User: An exposed phenylalanine sits at the end of a helix in this site on an HTH hxlR-type domain-containing protein from Methanobacteriaceae. How do substitutions in a nanobody directed at it fare?

Target sequence: MDNLDKKVVECPVNLAVNLINKKWTIQILRDIFFGKTHFNEFKENKSVSNKVLSECLKEMEENRLIKKITSPDKTNTEYQLTSLGKSMNRVLYELAMFTLNNEISDKYYTEETKNDLKQSFKRTLDIK

Starting nanobody: QVQLVESGGGLVQPGGSLRLSCVASGFTLSTGKIISVGWFRQAPGKEREGLSLIFLRGGGATSYSDSVKGRFTISRDNAKNTVYLQMNSLKPEDTAVYYCVAIGLSSNLPPFYWGQGTQVTVSS

Co-folded model of the target and the binder:
């Protein structure tokens, strides 16, 4: 009787990780929050193949984090955050704050630069 | 060369209004490597505070800090290559140097392009 009635329940952290566990998913989310909308923009400054990037964007769309918007004349395709995707703003902010508020970032940034980055991330991610 | 020139600062009484302008050169608000433009301020003895941003793509989304939301409005005029900050219901704690900032595209460290700043003083 004991174990027959138990359900396996996913940890909420695992549920979130399952949405974002491809290598580039978080970086693409950051890029879209920062105003990038096109495939070629997501490639900039990343060592990612077209195939890998395309697969990552497809999975993000299937997980409803982003949507693909094509212009009526089919000459322009943009990726935008869904409302689910927009709700990742705090997660991205806390990732940045983890490094900026700890000794990890000391060898990369001056204190002045850290403050400017904290303020920039807060506004860019629309954190209250 | 990306350049930003602020204007419109000055002395104003509490409850008053000012409109700051930020004229951009070296890029256009509708294209290029700049993804957002915004306003920061720094009061004497305080750290620099990010007040507002406007995104140059995707319908022009805006963001505000809680300290100014509802009182300040960011906007742009692409034909004049200018970003504005309309400041209403000004308070003495709004006294600061106000900086226009352009933030560039980068996956690494986004480059910040700062204006020279314009002084806003709110006092009776």
């Amino acid at each position: 009787m004991d174990n027959l009635d138990k359900k396996v329940v996913e940890c909420p952290v695992n549920l979130a990780v399952n949405l974002i566990n491809k290598k580039w998913t978080i970086q693409i989310l950051r890029d879209i929050f920062f105003g990038k909308t096109h495939f070629n923009e997501f490639k900039e400054n990343k060592s990612v193949s077209n195939k890998v990037l395309s697969e990552c964007l497809k999975e993000m769309e299937e997980n409803r984090l982003i949507k693909k918007i094509t212009s009526p004349d089919k000459t322009n395709t943009e990726y935008q955050l869904t409302s689910l995707g927009k709700s990742m703003n705090r997660v991205l902010y806390e990732l940045a704050m983890f490094t900026l508020n700890n000794e990890i970032s000391d060898k990369y940034y001056t204190e002045e630069t850290k403050n400017d980055l904290k303020q920039s991330f807060k506004r860019t991610l629309d954190i209250k | 060369q990306v350049q930003l020139v602020e204007s419109g600062g000055g002395l104003v009484q509490p409850g008053g209004s000012l409109r700051l302008s930020c004229v951009a050169s070296g890029f256009t608000l509708s294209t290029g490597k700049i993804i957002s433009v915004g306003w920061f301020r720094q009061a004497p003895g305080k750290e620099r505070e990010g007040l507002s941003l406007i995104f140059l793509r995707g319908g022009g989304a805006t963001s505000y800090s809680d300290s100014v939301k509802g009182r300040f409005t960011i906007s742009r005029d692409n034909a004049k290559n200018t970003v504005y900050l309309q400041m209403n219901s000004l308070k003495p704690e709004d006294t600061a140097v106000y900086y226009c900032v352009a933030i560039g595209l980068s996956s690494n460290l986004p480059p910040f392009y700062w204006g020279q700043g314009t002084q806003v003083t709110v006092s009776s």

Model: Every structure and every effect on binding described here is computed, not measured. Numbering runs sequentially along each chain and follows no antibody scheme. The phenylalanine is target F34, which meets binder I35 and F55, while the nanobody's framework lies along the target helix carrying D116, Q119 and R123. Each variant is compared with the reference, the best design so far, which at first is the starting nanobody.

User: Binder R57 in CDR2 forms a salt bridge with target E41. What does R57A do?

Model: The variant ranks lower, so R57 stays. No reliable placement on the target emerges, which leaves no new contacts to interpret. Losing the positive charge opposite E41 is a plausible cause.

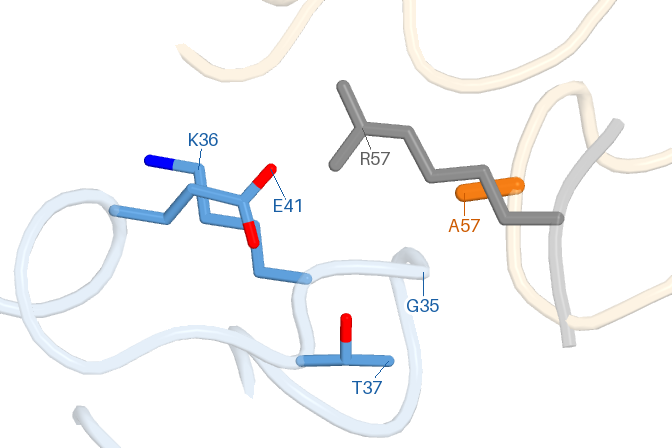
R57A is shown near target G35, K36, T37 and E41, with the old side chain gray, the new one orange and target residues blue. The close-ups each come from a single predicted structure, whose polar contacts are dashed; the text follows the consensus of the predictions, so the two can differ.

User: P110 in CDR3 only grazes target F34. How does P110L fare?

Model: It ranks higher and becomes the reference. L110 rests against target F34 and F121, and the longer hydrophobic side chain probably fills space that proline cannot reach. Elsewhere, binder L105 gains contact with target D31, and binder F55 loses contact with target G35.

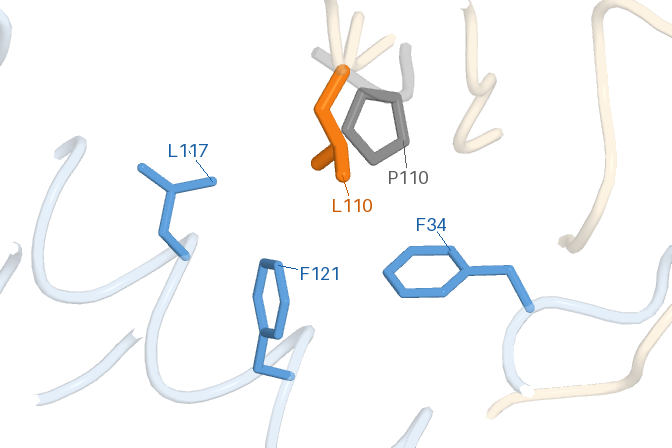
P110L is shown with target F34, L117 and F121.

User: Binder F55 in CDR2 lies against target F34 and T124. What about F55Y?

Model: The calculation strongly disfavors it, and F55 stays. Tyrosine keeps both contacts and adds a hydrogen bond to the backbone of T124, while binder F112 gains contact with target D116. These contacts do not explain the drop, though the hydroxyl may cost more to bury than its bond repays.

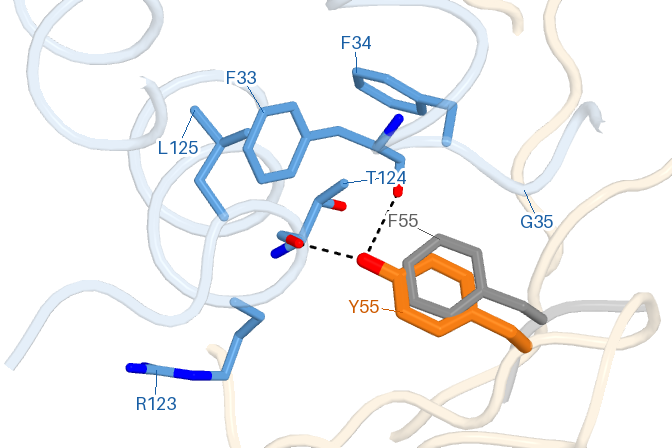
F55Y is shown with target F33, F34, G35 and T124.

User: A61, also in CDR2, has no consistent partner on the target. What happens with A61R?

Model: This variant is favored by the calculation, and R61 is carried forward. Arginine hydrogen bonds to the backbone at target F33 and T124, so it may help by bridging two separate stretches of the chain. Binder F112 also gains contact with target D116, while binder L53 loses target T124.

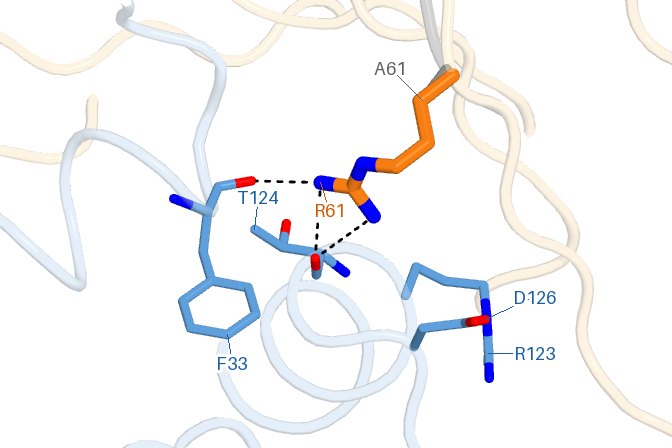
A61R is shown with target F33, R123, T124 and D126.

User: And if R61T replaces that arginine, with its bonds to target F33 and T124?

Model: The design ranks lower, so the reference keeps R61. Threonine makes no lasting contact and is presumably too short to span the gap. New contacts from binder L53 to target T124 and from binder S106 to target N45 do not make up the difference.

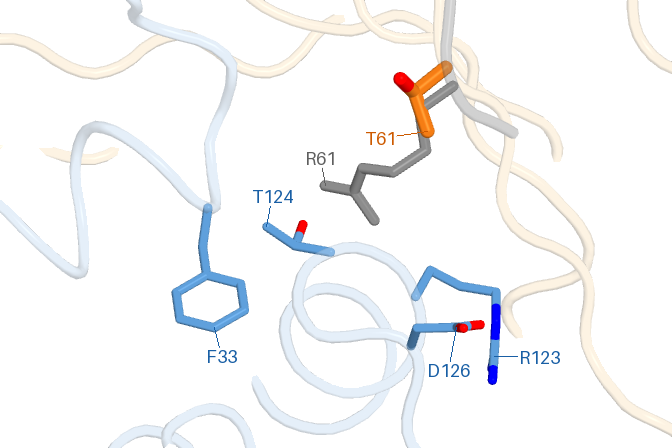
R61T is shown with target F33, R123, T124 and D126.

User: In CDR3, G104 has no regular contact, while S107 touches target N45 and hydrogen bonds to its backbone. How do G104R and S107G fare together?

Model: The pair ranks higher, and both enter the reference. R104 forms a salt bridge with target E44, the G107 backbone bonds to target R30, and binder S106 gains a hydrogen bond to N45. Charge pairing and a more pliable loop could each help, but their shares cannot be separated.

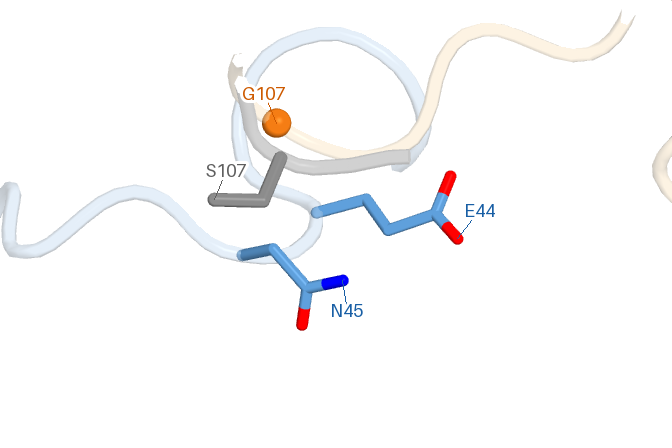
S107G is shown with target E44 and N45.

User: Binder R61 still bonds to the backbone of target F33 and T124. What does R61W give?

Model: Tryptophan is disfavored by the calculation, and arginine stays. W61 leans on target D126 and makes neither backbone bond, although binder S63 gains a hydrogen bond to target R123. Taken with alanine and threonine, this suggests that the position needs both reach and hydrogen bond donors at the tip.

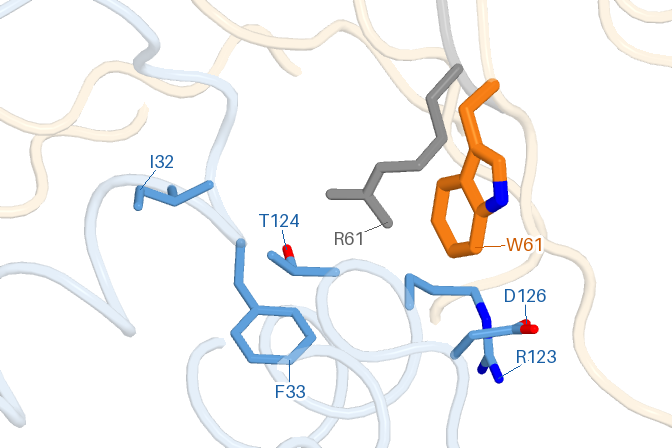
R61W is shown with target F33, R123, T124 and D126.

User: In this reference, binder R57 only brushes target G35 and E41. What about R57K?

Model: It ranks about level, so the reference is unchanged. Lysine forms a salt bridge with E41, and either positive side chain seems adequate here.

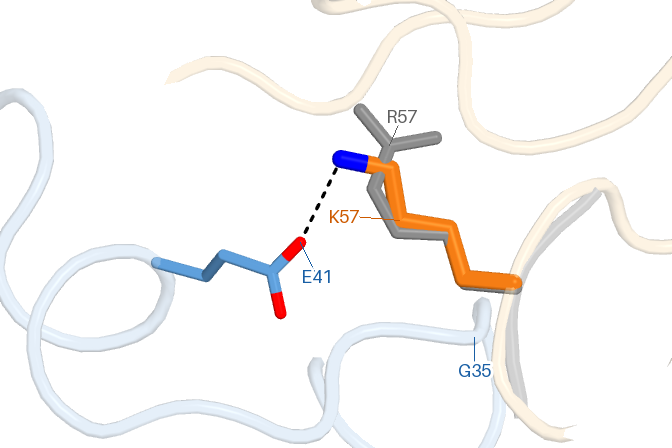
R57K is shown with target G35 and E41.

User: How does F55H fare, changing the binder ring that rests on target F34 and T124?

Model: It ranks lower and is not kept. Histidine retains both contacts and bonds to the backbone of target F33, and binder S63 gains contacts with target R123 and D126. However, binder R61 loses its bond to T124. As with tyrosine, a more polar ring seems poorly suited to this spot.

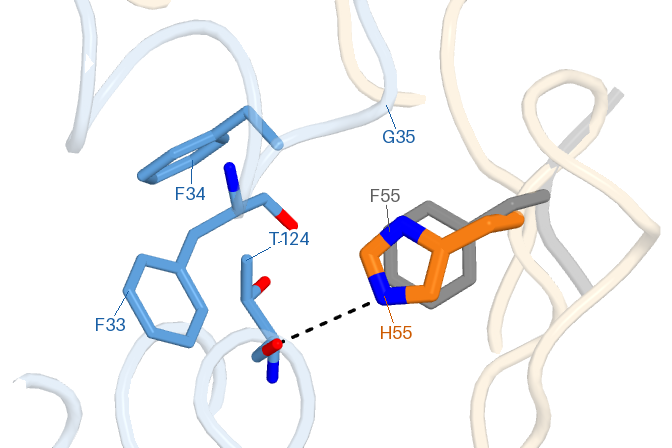
F55H is shown with target F33, F34, G35 and T124.

User: Binder I35 in CDR1 sits against target F34. What is the effect of I35N?

Model: The calculation favors it, and N35 joins the reference. Asparagine only skims target F34 and K36, so the contacts offer no clear explanation. One possibility is that this position is exposed enough to water to suit a polar side chain.

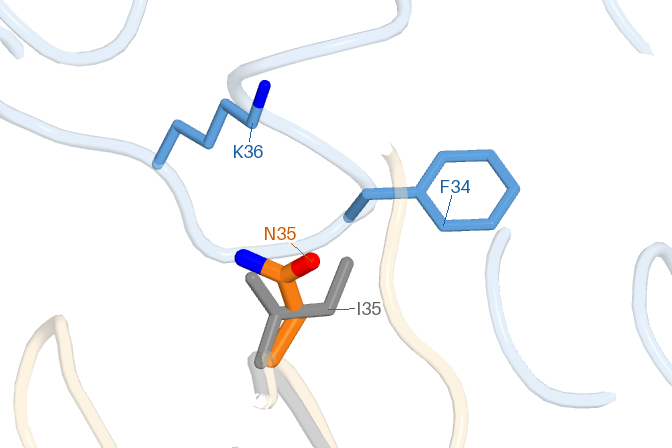
I35N is shown with target F34 and K36.

User: With N35 in place, binder R57 still has only glancing contact with target G35 and E41. How does R57K compare now?

Model: The ranking again hardly moves, and R57 stays. Lysine pairs with E41, and binder D66 gains contact with target K128. A salt bridge appearing in a model evidently need not improve predicted binding.

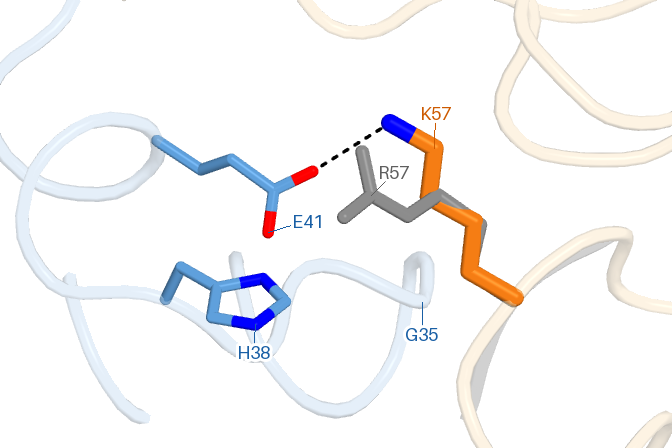
R57K is shown with target G35, H38 and E41.

User: Binder N35 lightly touches target F34 and K36. What happens with N35G?

Model: That variant ranks lower, so N35 remains. Glycine just grazes F34, and contacts shift elsewhere. Binder R104 loses its salt bridge with target E44, and binder L105 and S63 lose packing against target R30 and R123, respectively, while binder L53, D66 and L105 pick up other contacts. Glycine may loosen CDR1 and thereby unsettle CDR3.

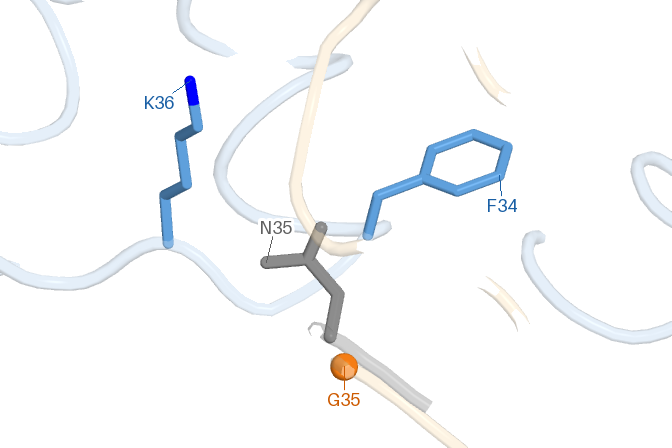
N35G is shown with target F34 and K36.

User: S106 in CDR3 hydrogen bonds to target N45. What about S106D?

Model: The calculation has no real preference, and S106 is retained. Aspartate keeps the bond to N45 but brings a negative charge close to target E44. Binder K33 meanwhile gains a salt bridge with E44, so repulsion and attraction may roughly cancel.

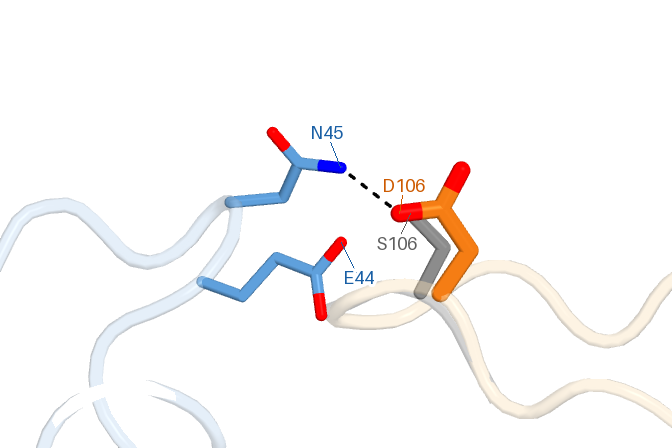
S106D is shown with target E44 and N45.

User: Binder F55 still contacts target F34 and T124. What does F55Y do in the present reference?

Model: It ranks lower, and phenylalanine stays. Tyrosine touches F34 and bonds to the backbone of T124, but no longer packs against that residue. A penalty in two backgrounds supports the inference that a polar group is costly here.

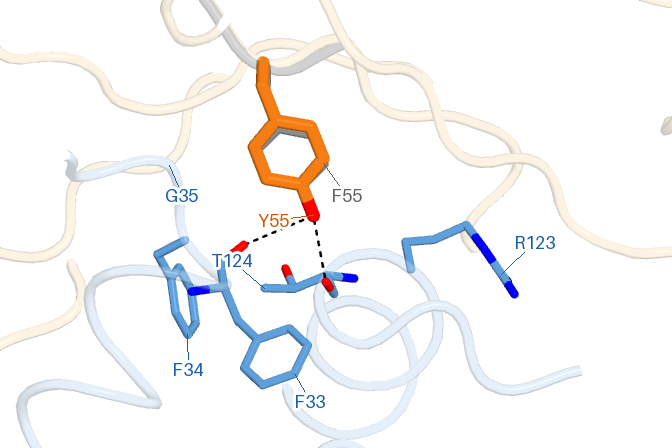
F55Y is shown with target F33, F34, G35, R123 and T124.

User: And F55L, at that same position against target F34 and T124?

Model: Leucine ranks about the same, leaving the reference as it is. It rests on target F34 and G35. Binder I103 loses contact with F34 and binder G50 loses its backbone bond to target R123, while binder K33 pairs with target E44. Nonpolar character appears to matter more at position 55 than an aromatic ring.

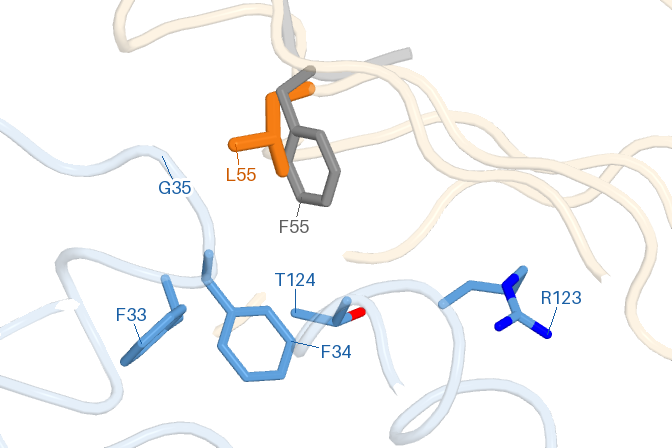
F55L is shown with target F33, F34, G35, R123 and T124.

User: Binder V37 in CDR1 has no stable target contact, and the backbone of G107 in CDR3 bonds to target R30. How do V37M and G107S fare together?

Model: They are disfavored by the calculation, and neither is kept. M37 finds no target partner either. S107 keeps the R30 bond, touches target N45 and bonds to its backbone. However, binder S106 loses its bond to N45, binder R104 its salt bridge with target E44, and binder I103 its contact with target F34. Serine may reshape the loop, or methionine may disturb it from within the nanobody, and this variant cannot distinguish the two.

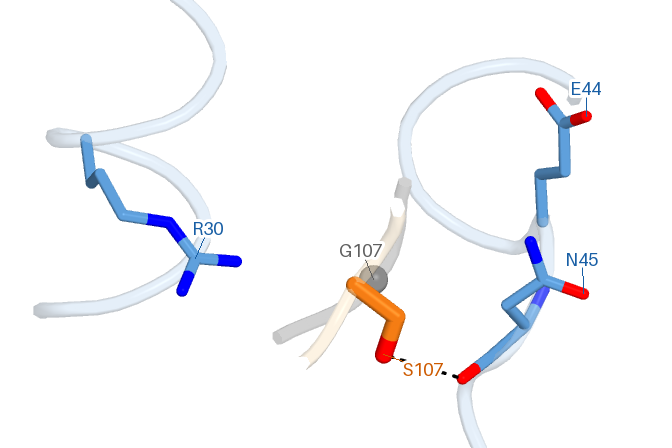
G107S is shown with target R30, E44 and N45.

User: Which design ranks highest overall?

Model: It is the one carrying I35N, A61R, G104R, S107G and P110L. It ranks far higher than the start, and its interface is predicted with confidence.

Its sequence is: QVQLVESGGGLVQPGGSLRLSCVASGFTLSTGKINSVGWFRQAPGKEREGLSLIFLRGGGRTSYSDSVKGRFTISRDNAKNTVYLQMNSLKPEDTAVYYCVAIRLSGNLLPFYWGQGTQVTVSS

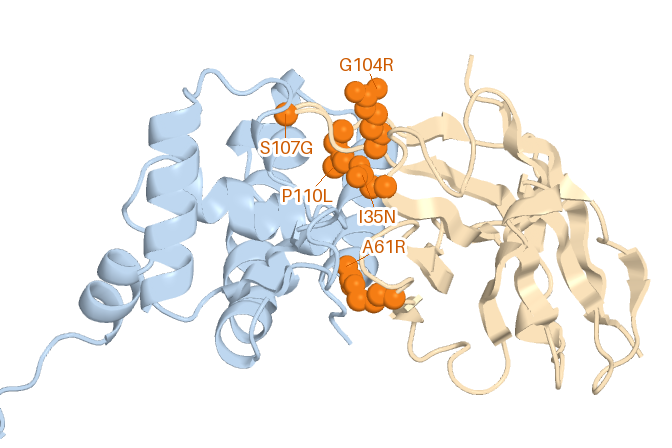
The whole complex is shown with the target pale blue, the binder pale orange and the side chains that differ from the start as orange spheres.

User: What does this target want from a binder?

Model: The predictions favor nonpolar side chains around target F34: phenylalanine or leucine at binder position 55, and leucine at 110, which also reaches target F121. Binder I103 and L105 complete that cluster. Around it they favor arginine at 61 to reach the backbone of target F33 and T124, a positive residue at 57 near target E41, and asparagine over isoleucine or glycine at 35. Binder R104 and G107 are favored as a pair, engaging target E44 and R30.

Along the target helix, binder R48 pairs with target E112 and D116, binder F40, L53, F112 and W114 supply packing, and binder G50 and S63 supply hydrogen bonds. No variant tests those positions, so their preferences remain open.

The predictions argue against polar rings at binder position 55, alanine at 57, short side chains or tryptophan at 61, glycine at 35, and M37 combined with S107. An added hydrogen bond is not enough by itself to raise predicted affinity, especially where it brings a polar group into the cluster around target F34.